The binder covered a mixed surface on its target, a bacterial BrnT family toxin: a loop bearing aromatic and charged side chains, the neighbouring strands, and helical patches rich in basic residues and histidines. All structures and outcomes described here were computed rather than measured, and real binding may differ.

The target had this sequence: MKYTWDTEKNAANLKRHKIAFEDAKRIFENPTVEKIDNRFDYGEVRVYAIGLVNGLEITVIYTDRANNERRIISAWRSEPHERRTYWKNLED

The starting design was a minibinder of 94 residues: SRRELRELIRLLEQAIRAIEEGQIEKLISILREFLKRSRGKIRNAEKLRRNLERFARELEKNPGGGFFQDEDAQEAAIELLEKLKAAIEEQARQ

Predicted structure:
């Protein structure tokens, strides 16, 4: 899996959320809880994913492209409702 | 009427400010009012109105679902609101 992102969005995400996309991509090293992001017609399929980095629940928005490329769009420390969703859905 | 269209434009401006100020309940209230009052009133922008209706529904289902943490989604919402505003402004000039 090759990870990509917009450099300016990564810098803004780090400034606002204290999470660099280089660190956010690490949620995919462990089980994630995922669903399609239906808030808008983005012109691509975006996925809402919750996972763990260093024991912390992190939410990531991504889209997959050709050639095994995963593009990271947004990342933030999961909110309380998102954290509950993560642990509830790990039971399978 | 042109007065009605101007009132719809003001609602869209208020929605943009609510996003910028992080006011989730105000945003939901404004979107509900806009969608109700704009029904059947906007020409050549029905897809944009349907997209806004979808966003409002998703927001109401999960108000704690991270919209105000997701700058990219906020940009998408503002772009949609501005496109609707522009469509209504053009209609008001006719």
């Amino acid at each position: 899996m090759k990870y990509t992102w917009d450099t300016e969005k990564n810098a803004a995400n780090l400034k606002r959320h204290k999470i660099a996309f280089e660190d956010a991509k690490r949620i995919f090293e462990n089980p994630t809880v995922e669903k399609i992001d239906n808030r808008f017609d983005y012109g691509e399929v975006r996925v809402y994913a919750i996972g763990l980095v260093n024991g912390l629940e992190i939410t990531v928005i991504y889209t997959d492209r050709a050639n095994n490329e995963r593009r990271i769009i947004s990342a933030w420390r999961s909110e309380p409702h998102e954290r509950r969703t993560y642990w509830k859905n790990l039971e399978d | 009427s042109r007065r009605e269209l101007r009132e719809l434009i003001r609602l869209l401006e208020q929605a943009i400010r609510a996003i910028e100020e992080g006011q989730i309940e105000k945003l939901i209230s404004i979107l509900r009012e806009f969608l109700k009052r704009s029904r059947g009133k906007i020409r050549n922008a029905e897809k944009l109105r349907r997209n806004l209706e979808r966003f409002a529904r998703e927001l109401e289902k999960n108000p704690g679902g991270g919209f105000f943490q997701d700058e990219d989604a906020q940009e998408a919402a503002i772009e949609l609101l501005e496109k609707l505003k522009a469509a209504i402004e053009e209609q008001a000039r006719q």

The binder's third and fifth helices lay against target F40, while its stretch from F68 to E75 made polar contacts across the site. Each trial introduced one or more mutations into the template, meaning the best design so far, and was judged against it.

Trial 1 made D70I, in a binder loop. The aspartate formed a salt bridge with target R39, hydrogen-bonded to S74 and rested on W76, although it lay near the like-charged D37. The variant was predicted to perform far worse than the template. It could not be placed reliably on the target, probably because isoleucine can supply neither the charge nor the hydrogen bond.

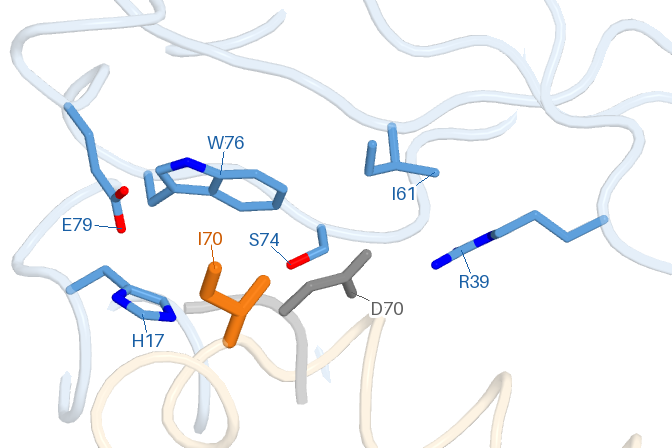
D70I is shown near target R39, S74 and W76, with the old side chain in gray, the new one in orange and target residues in blue. In every panel, a dashed line is a polar contact in that particular model; the text follows the consensus of the predictions, so the two can differ.

Trial 2 combined G65K/Q69N/D70H/L80W. In the fourth helix, G65 only grazed the target, whereas Q69 lay against target H17, W76 and E79 and hydrogen-bonded to the last. D70 paired with target R39, and L80 touched target F40. This sequence was modelled as binding far more loosely. No dependable pose emerged; disruption of the polar contacts at 69 and 70 was a plausible cause, but no single mutation could be blamed.

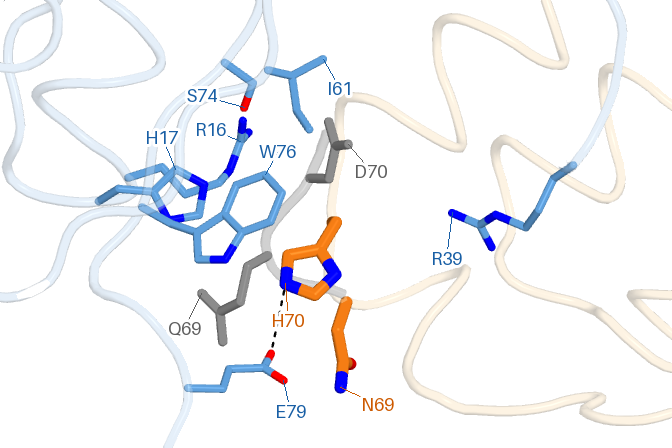
D70H and Q69N are shown with target H17, R39, S74, W76 and E79.

Trial 3 tested Q69R, replacing the glutamine that hydrogen-bonded to target E79 and, through its backbone, to target H17. With this mutation, binding was expected to be poorer. Arginine kept the backbone bond and the packing, and even formed a salt bridge with target E79, so the contacts did not explain the loss. Pairing opposite charges is not automatically a gain.

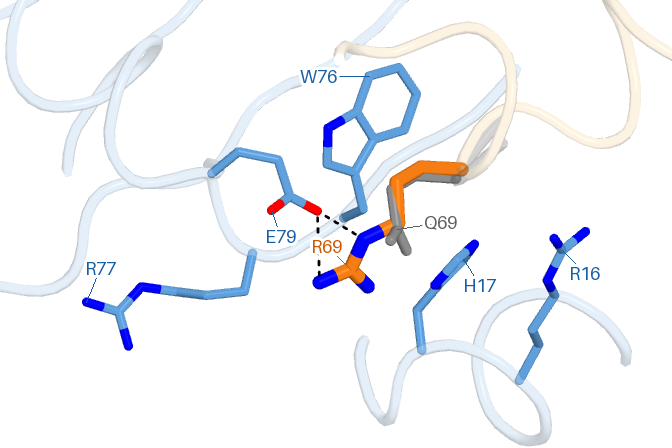
Q69R is shown beside target H17, W76 and E79.

Trial 4 introduced K47N in the third helix, where the lysine just reached target D41. The mutation was computed to reduce affinity. Asparagine made no lasting contact, and a weak attraction between the lysine and the acidic target residue may have been lost.

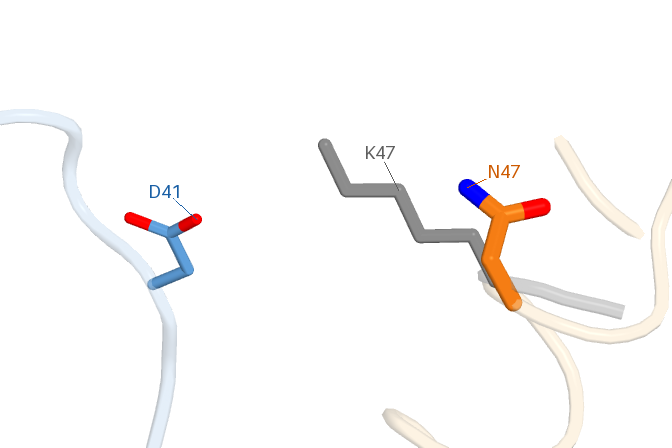
K47N is shown with target D41.

Trial 5 made E71Y at the start of the fifth helix, where glutamate lay along target R16 in a salt bridge. The variant was predicted to perform on par with the template, which was retained. Tyrosine only brushed R16, while binder D70 gained packing against target R39. The salt bridge at 71 thus appeared dispensable.

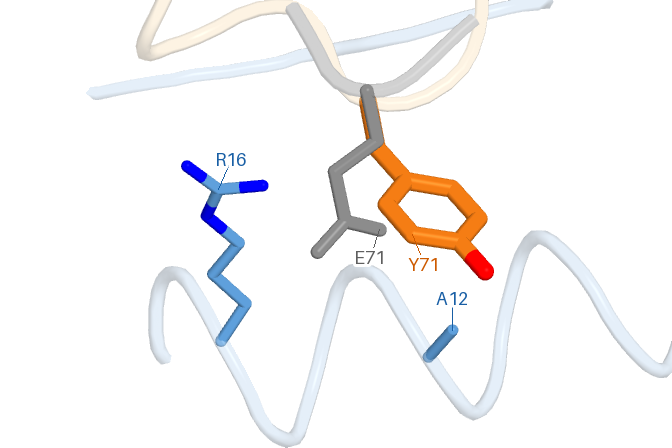
E71Y is shown near target A12 and R16.

Trial 6 combined E58M/Q69V/D70I/L80I. E58 rested on target N38 and R39, Q69 and D70 made their polar contacts around target W76, and L80 met target F40. The sequence was modelled as binding much more loosely, and no trustworthy arrangement of the complex was found. D70I had done the same alone and may have been sufficient here.

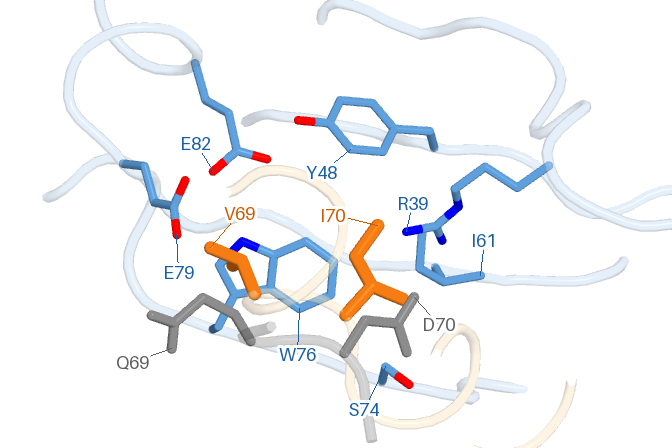
Q69V and D70I are laid onto the earlier design's pose, near target R39, S74, W76 and E79.

Trial 7 tested G66S in the fourth helix, where glycine made only glancing contact with target R39, W76, E79 and E82. Binding was expected to be comparable, and the mutation was not kept. Serine added a hydrogen bond to target Y48, perhaps worth little more than the bonds to water that it replaced.

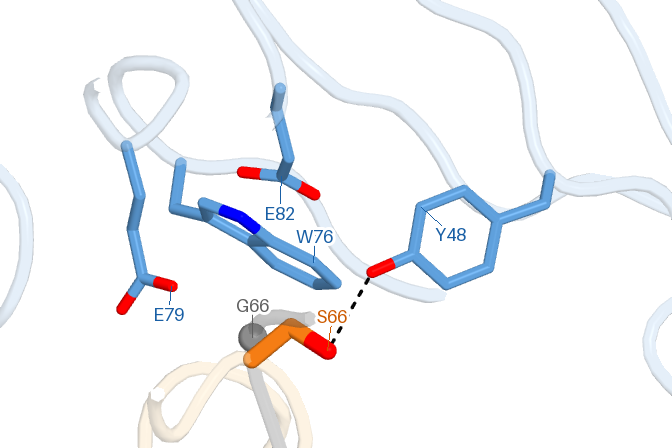
G66S is shown among target Y48, W76, E79 and E82.

Trial 8 introduced F55S in the third helix, replacing a ring that leaned on target F40. The change was computed to enhance affinity, and the variant became the template. Serine still touched F40 and added a hydrogen bond to the backbone of target R39. Binder F67 and A73 now met F40 and binder A76 met target Y42, while L80 lost its contact. The smaller side chain probably let the target loop settle more closely among the binder's helices.

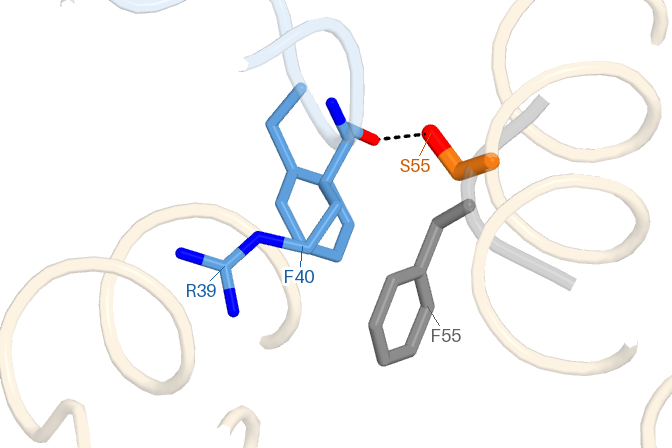
F55S is shown beside target R39 and F40.

Trial 9 combined G64P/G66I/Q69A/A92V. Both glycines skimmed the surface around target E79, Q69 now hydrogen-bonded through its side chain to target H17 and E79, and A92 had no steady partner. The variant was predicted to perform far worse than the template. I66 reached target E82 and binder P63 met target H81, while P64 and V92 made no stable contact. A69 kept its backbone bond and still touched target W76, but lost both side-chain hydrogen bonds, a likely contributor to the decline.

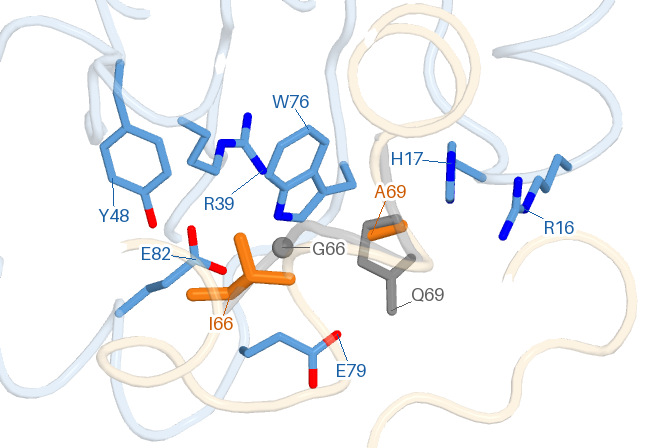
Q69A and G66I are shown with target H17, W76, E79 and E82.

Trial 10 made S55Y/E58N/A73F/A77W. S55 bonded to the backbone of target R39, E58 lay on target N38 and R39, and both alanines joined S55 against target F40. This sequence was modelled as binding far more loosely. All three new rings touched F40, and N58 bonded to the backbone of target N38. However, the hydrogen bond from 55 vanished, as did the contacts of binder F67 and A76, while L80 returned to F40. The added bulk may have undone the closer fit of the loop.

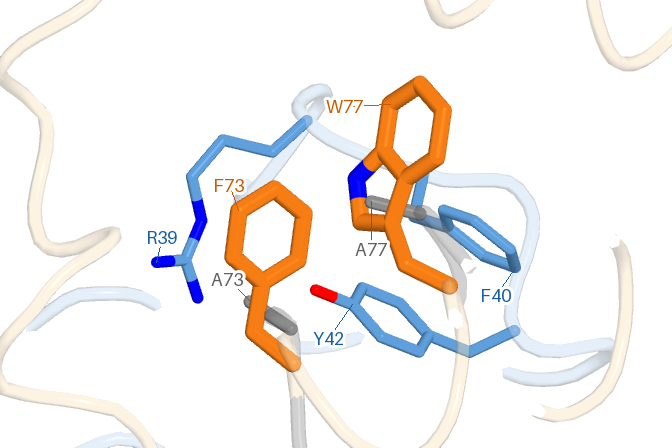
A73F and A77W are shown against target R39, F40 and Y42.

Trial 11 combined N62W/G66T/E71L/A76Q. N62, in a loop, hydrogen-bonded to target H81; G66 and E71 touched the target only lightly in this template; and A76 lay against target F40 and Y42. With these mutations, binding was expected to be better, and all four were carried forward.

W62 spread across target K35, D37, R39 and Y48, and T66 rested on target W76 with a backbone hydrogen bond to E79. L71 covered target A12 and R16, and Q76 kept the alanine's partners. Binder L59 and P63 also gained contacts, with target R39 and H81 respectively. Broader packing probably helped, since even lysine and arginine offer nonpolar stems to a ring or a leucine, but the share of each mutation was not isolated.

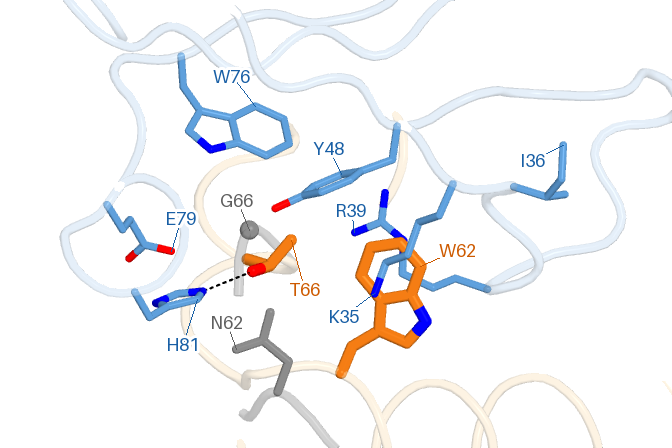
N62W and G66T are shown with target K35, R39, Y48, W76, E79 and H81.

Trial 12 tested E79K in the binder's fifth helix, at a position with no persistent target contact. The change was computed to be neutral for affinity and was left out. Lysine found no partner either, which probably explained why reversing the charge mattered so little.

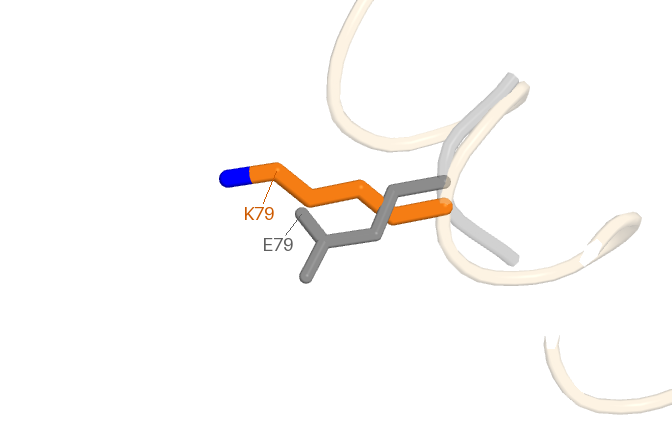
Binder mutation E79K is shown with no target residue close enough to draw.

Trial 13 introduced I24W in the second helix, where isoleucine did not engage the target. The variant was predicted to perform better than the template and replaced it. Tryptophan also stayed off the target. Elsewhere, binder L59 gained packing on target F40, A73 largely lost it, and T66 lost its backbone bond to target E79. An indirect shift in the binder's helices was possible, but the contacts gave no clear explanation.

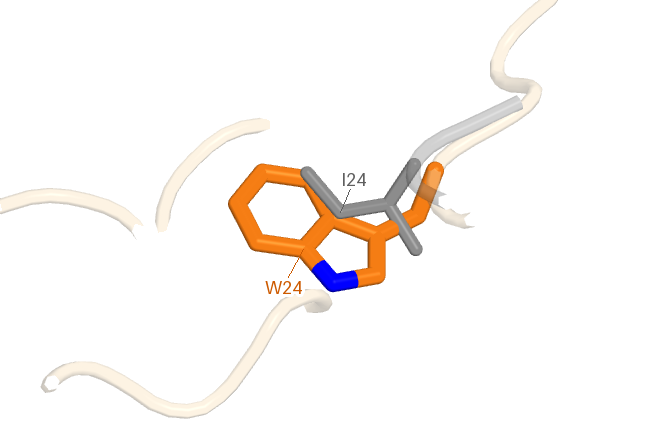
I24W is shown with no target residue within drawing range.

Trial 14 made S55T, where serine touched target F40 and bonded to the backbone of R39. The sequence was modelled as binding more loosely. Threonine preserved both interactions, yet binder L59 and F67 came away from F40. Even one extra methyl group seemed enough to disturb the neighbours' packing, in keeping with the advantage of serine over phenylalanine.

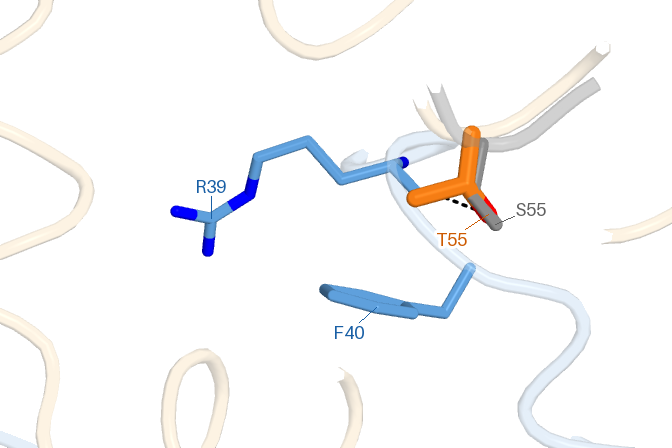
S55T is shown next to target R39 and F40.

Trial 15 tested A77S in the fifth helix, where the alanine's methyl group met target F40. Binding was expected to be poorer. Serine still reached the ring, but binder F67 no longer did, and Q69 lost its side-chain bond to target H17. A hydroxyl probably suited these nonpolar surroundings poorly, having gained no hydrogen bond to the target as the one at 55 had.

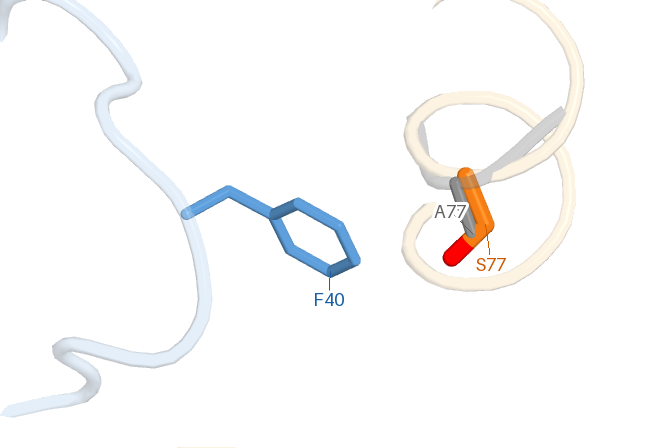
A77S is shown against target F40.

Trial 16 combined T66E/Q69I/A73I/Q76I. T66 sat on target W76, Q69 bonded to target H17, A73 grazed target R39 and F40, and Q76 lay on target F40 and Y42. Together the mutations were computed to reduce affinity greatly. E66 turned to target H81 and E82, and I69 held H17 through its backbone alone. I73 and I76 both packed against the target's aromatic loop. The lost glutamine bond and crowding at 73 were plausible causes, though they could not be separated.

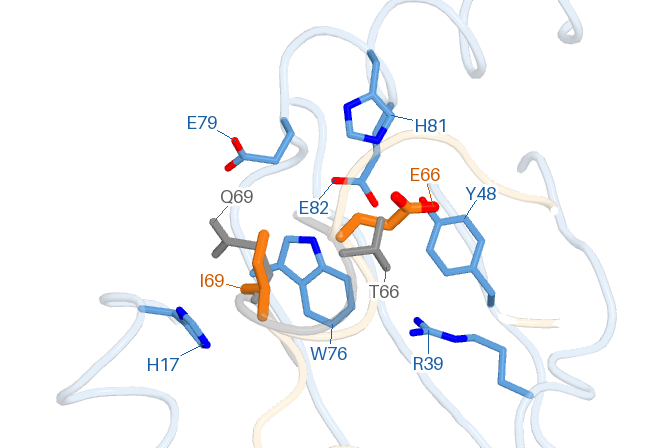
T66E and Q69I are shown with target H17, W76, E79, H81 and E82.

Trial 17 introduced T66Y alone, replacing the threonine that rested on target W76. The variant was predicted to perform much worse than the template. Tyrosine lay on target Y48 instead, and binder Q69 lost its packing against target E79. Since glycine, serine and threonine had all been accommodated here, the ring was probably too large.

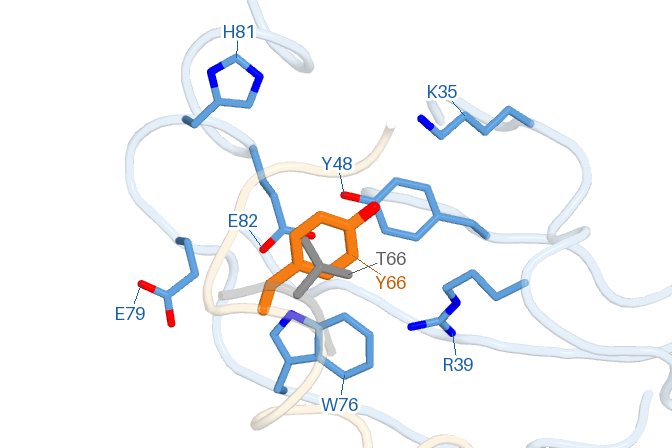
T66Y is shown among target R39, Y48, W76 and E79.

Trial 18 made S55F/T66G/L71P/Q76R. S55 bonded to the backbone of target R39, T66 touched target W76, L71 covered target A12 and R16, and Q76 met target F40 and Y42. The sequence was modelled as binding far more loosely. F55 lacked the hydrogen bond, G66 hardly reached the target, P71 kept only R16, and R76 brought a positive charge near target R46. Binder L59 and W62 lost contacts too. Crowding, lost packing and charge repulsion may all have contributed.

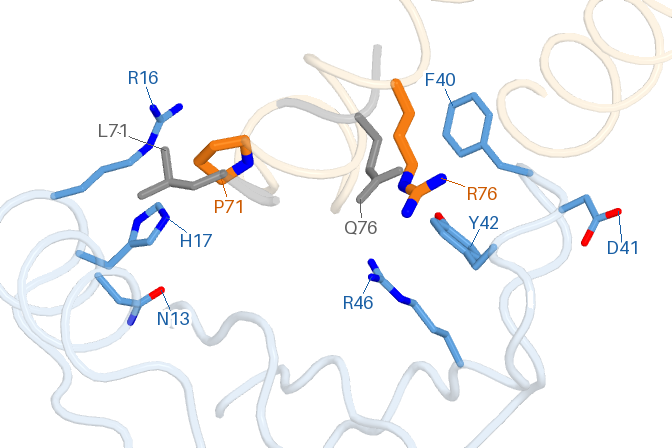
Q76R and L71P are shown with target R16, F40, Y42 and R46.

The best design overall was the template established in trial 13, carrying I24W/F55S/N62W/G66T/E71L/A76Q. It was predicted to bind far better than the starting design, with a confidently modelled interface.

Its sequence was: SRRELRELIRLLEQAIRAIEEGQWEKLISILREFLKRSRGKIRNAEKLRRNLERSARELEKWPGGTFFQDLDAQEQAIELLEKLKAAIEEQARQ

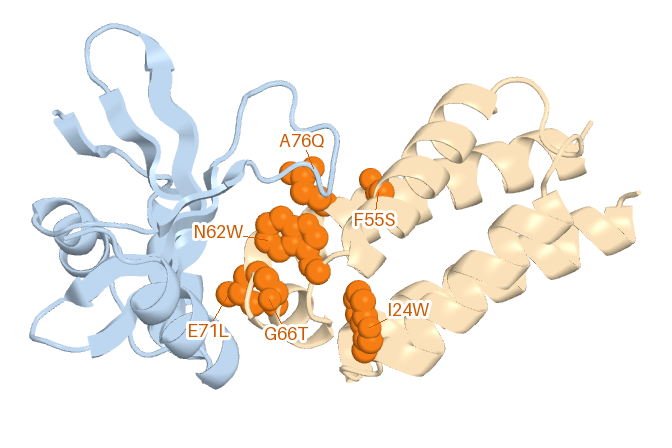
The whole final complex is shown with the target in pale blue, the binder in pale orange and the side chains that differ from the start as orange spheres.

Against this target, the predictions favored a binder with a polar centre. That meant aspartate at 70 for target R39 and S74, and glutamine at 69 for target H17, W76 and E79. Binder D72 paired with target K9 and R46, and binder E75 with K9, though neither was varied. Around target F40, the predictions preferred small side chains: serine at 55, able to bond to the loop's backbone, and alanine at 77, apparently leaving room for binder L59 and F67 to pack. Tryptophan at 62, threonine at 66, leucine at 71 and glutamine at 76 were favored as a group, and tryptophan at 24 helped from outside the interface.

The predictions argued against replacing binder Q69 or D70, enlarging S55, placing a large ring at 66, making 77 polar or exchanging K47 for asparagine. Bulk at 73 and 77 and a positive charge at 76 were also disfavored, although that evidence came only from combined mutations.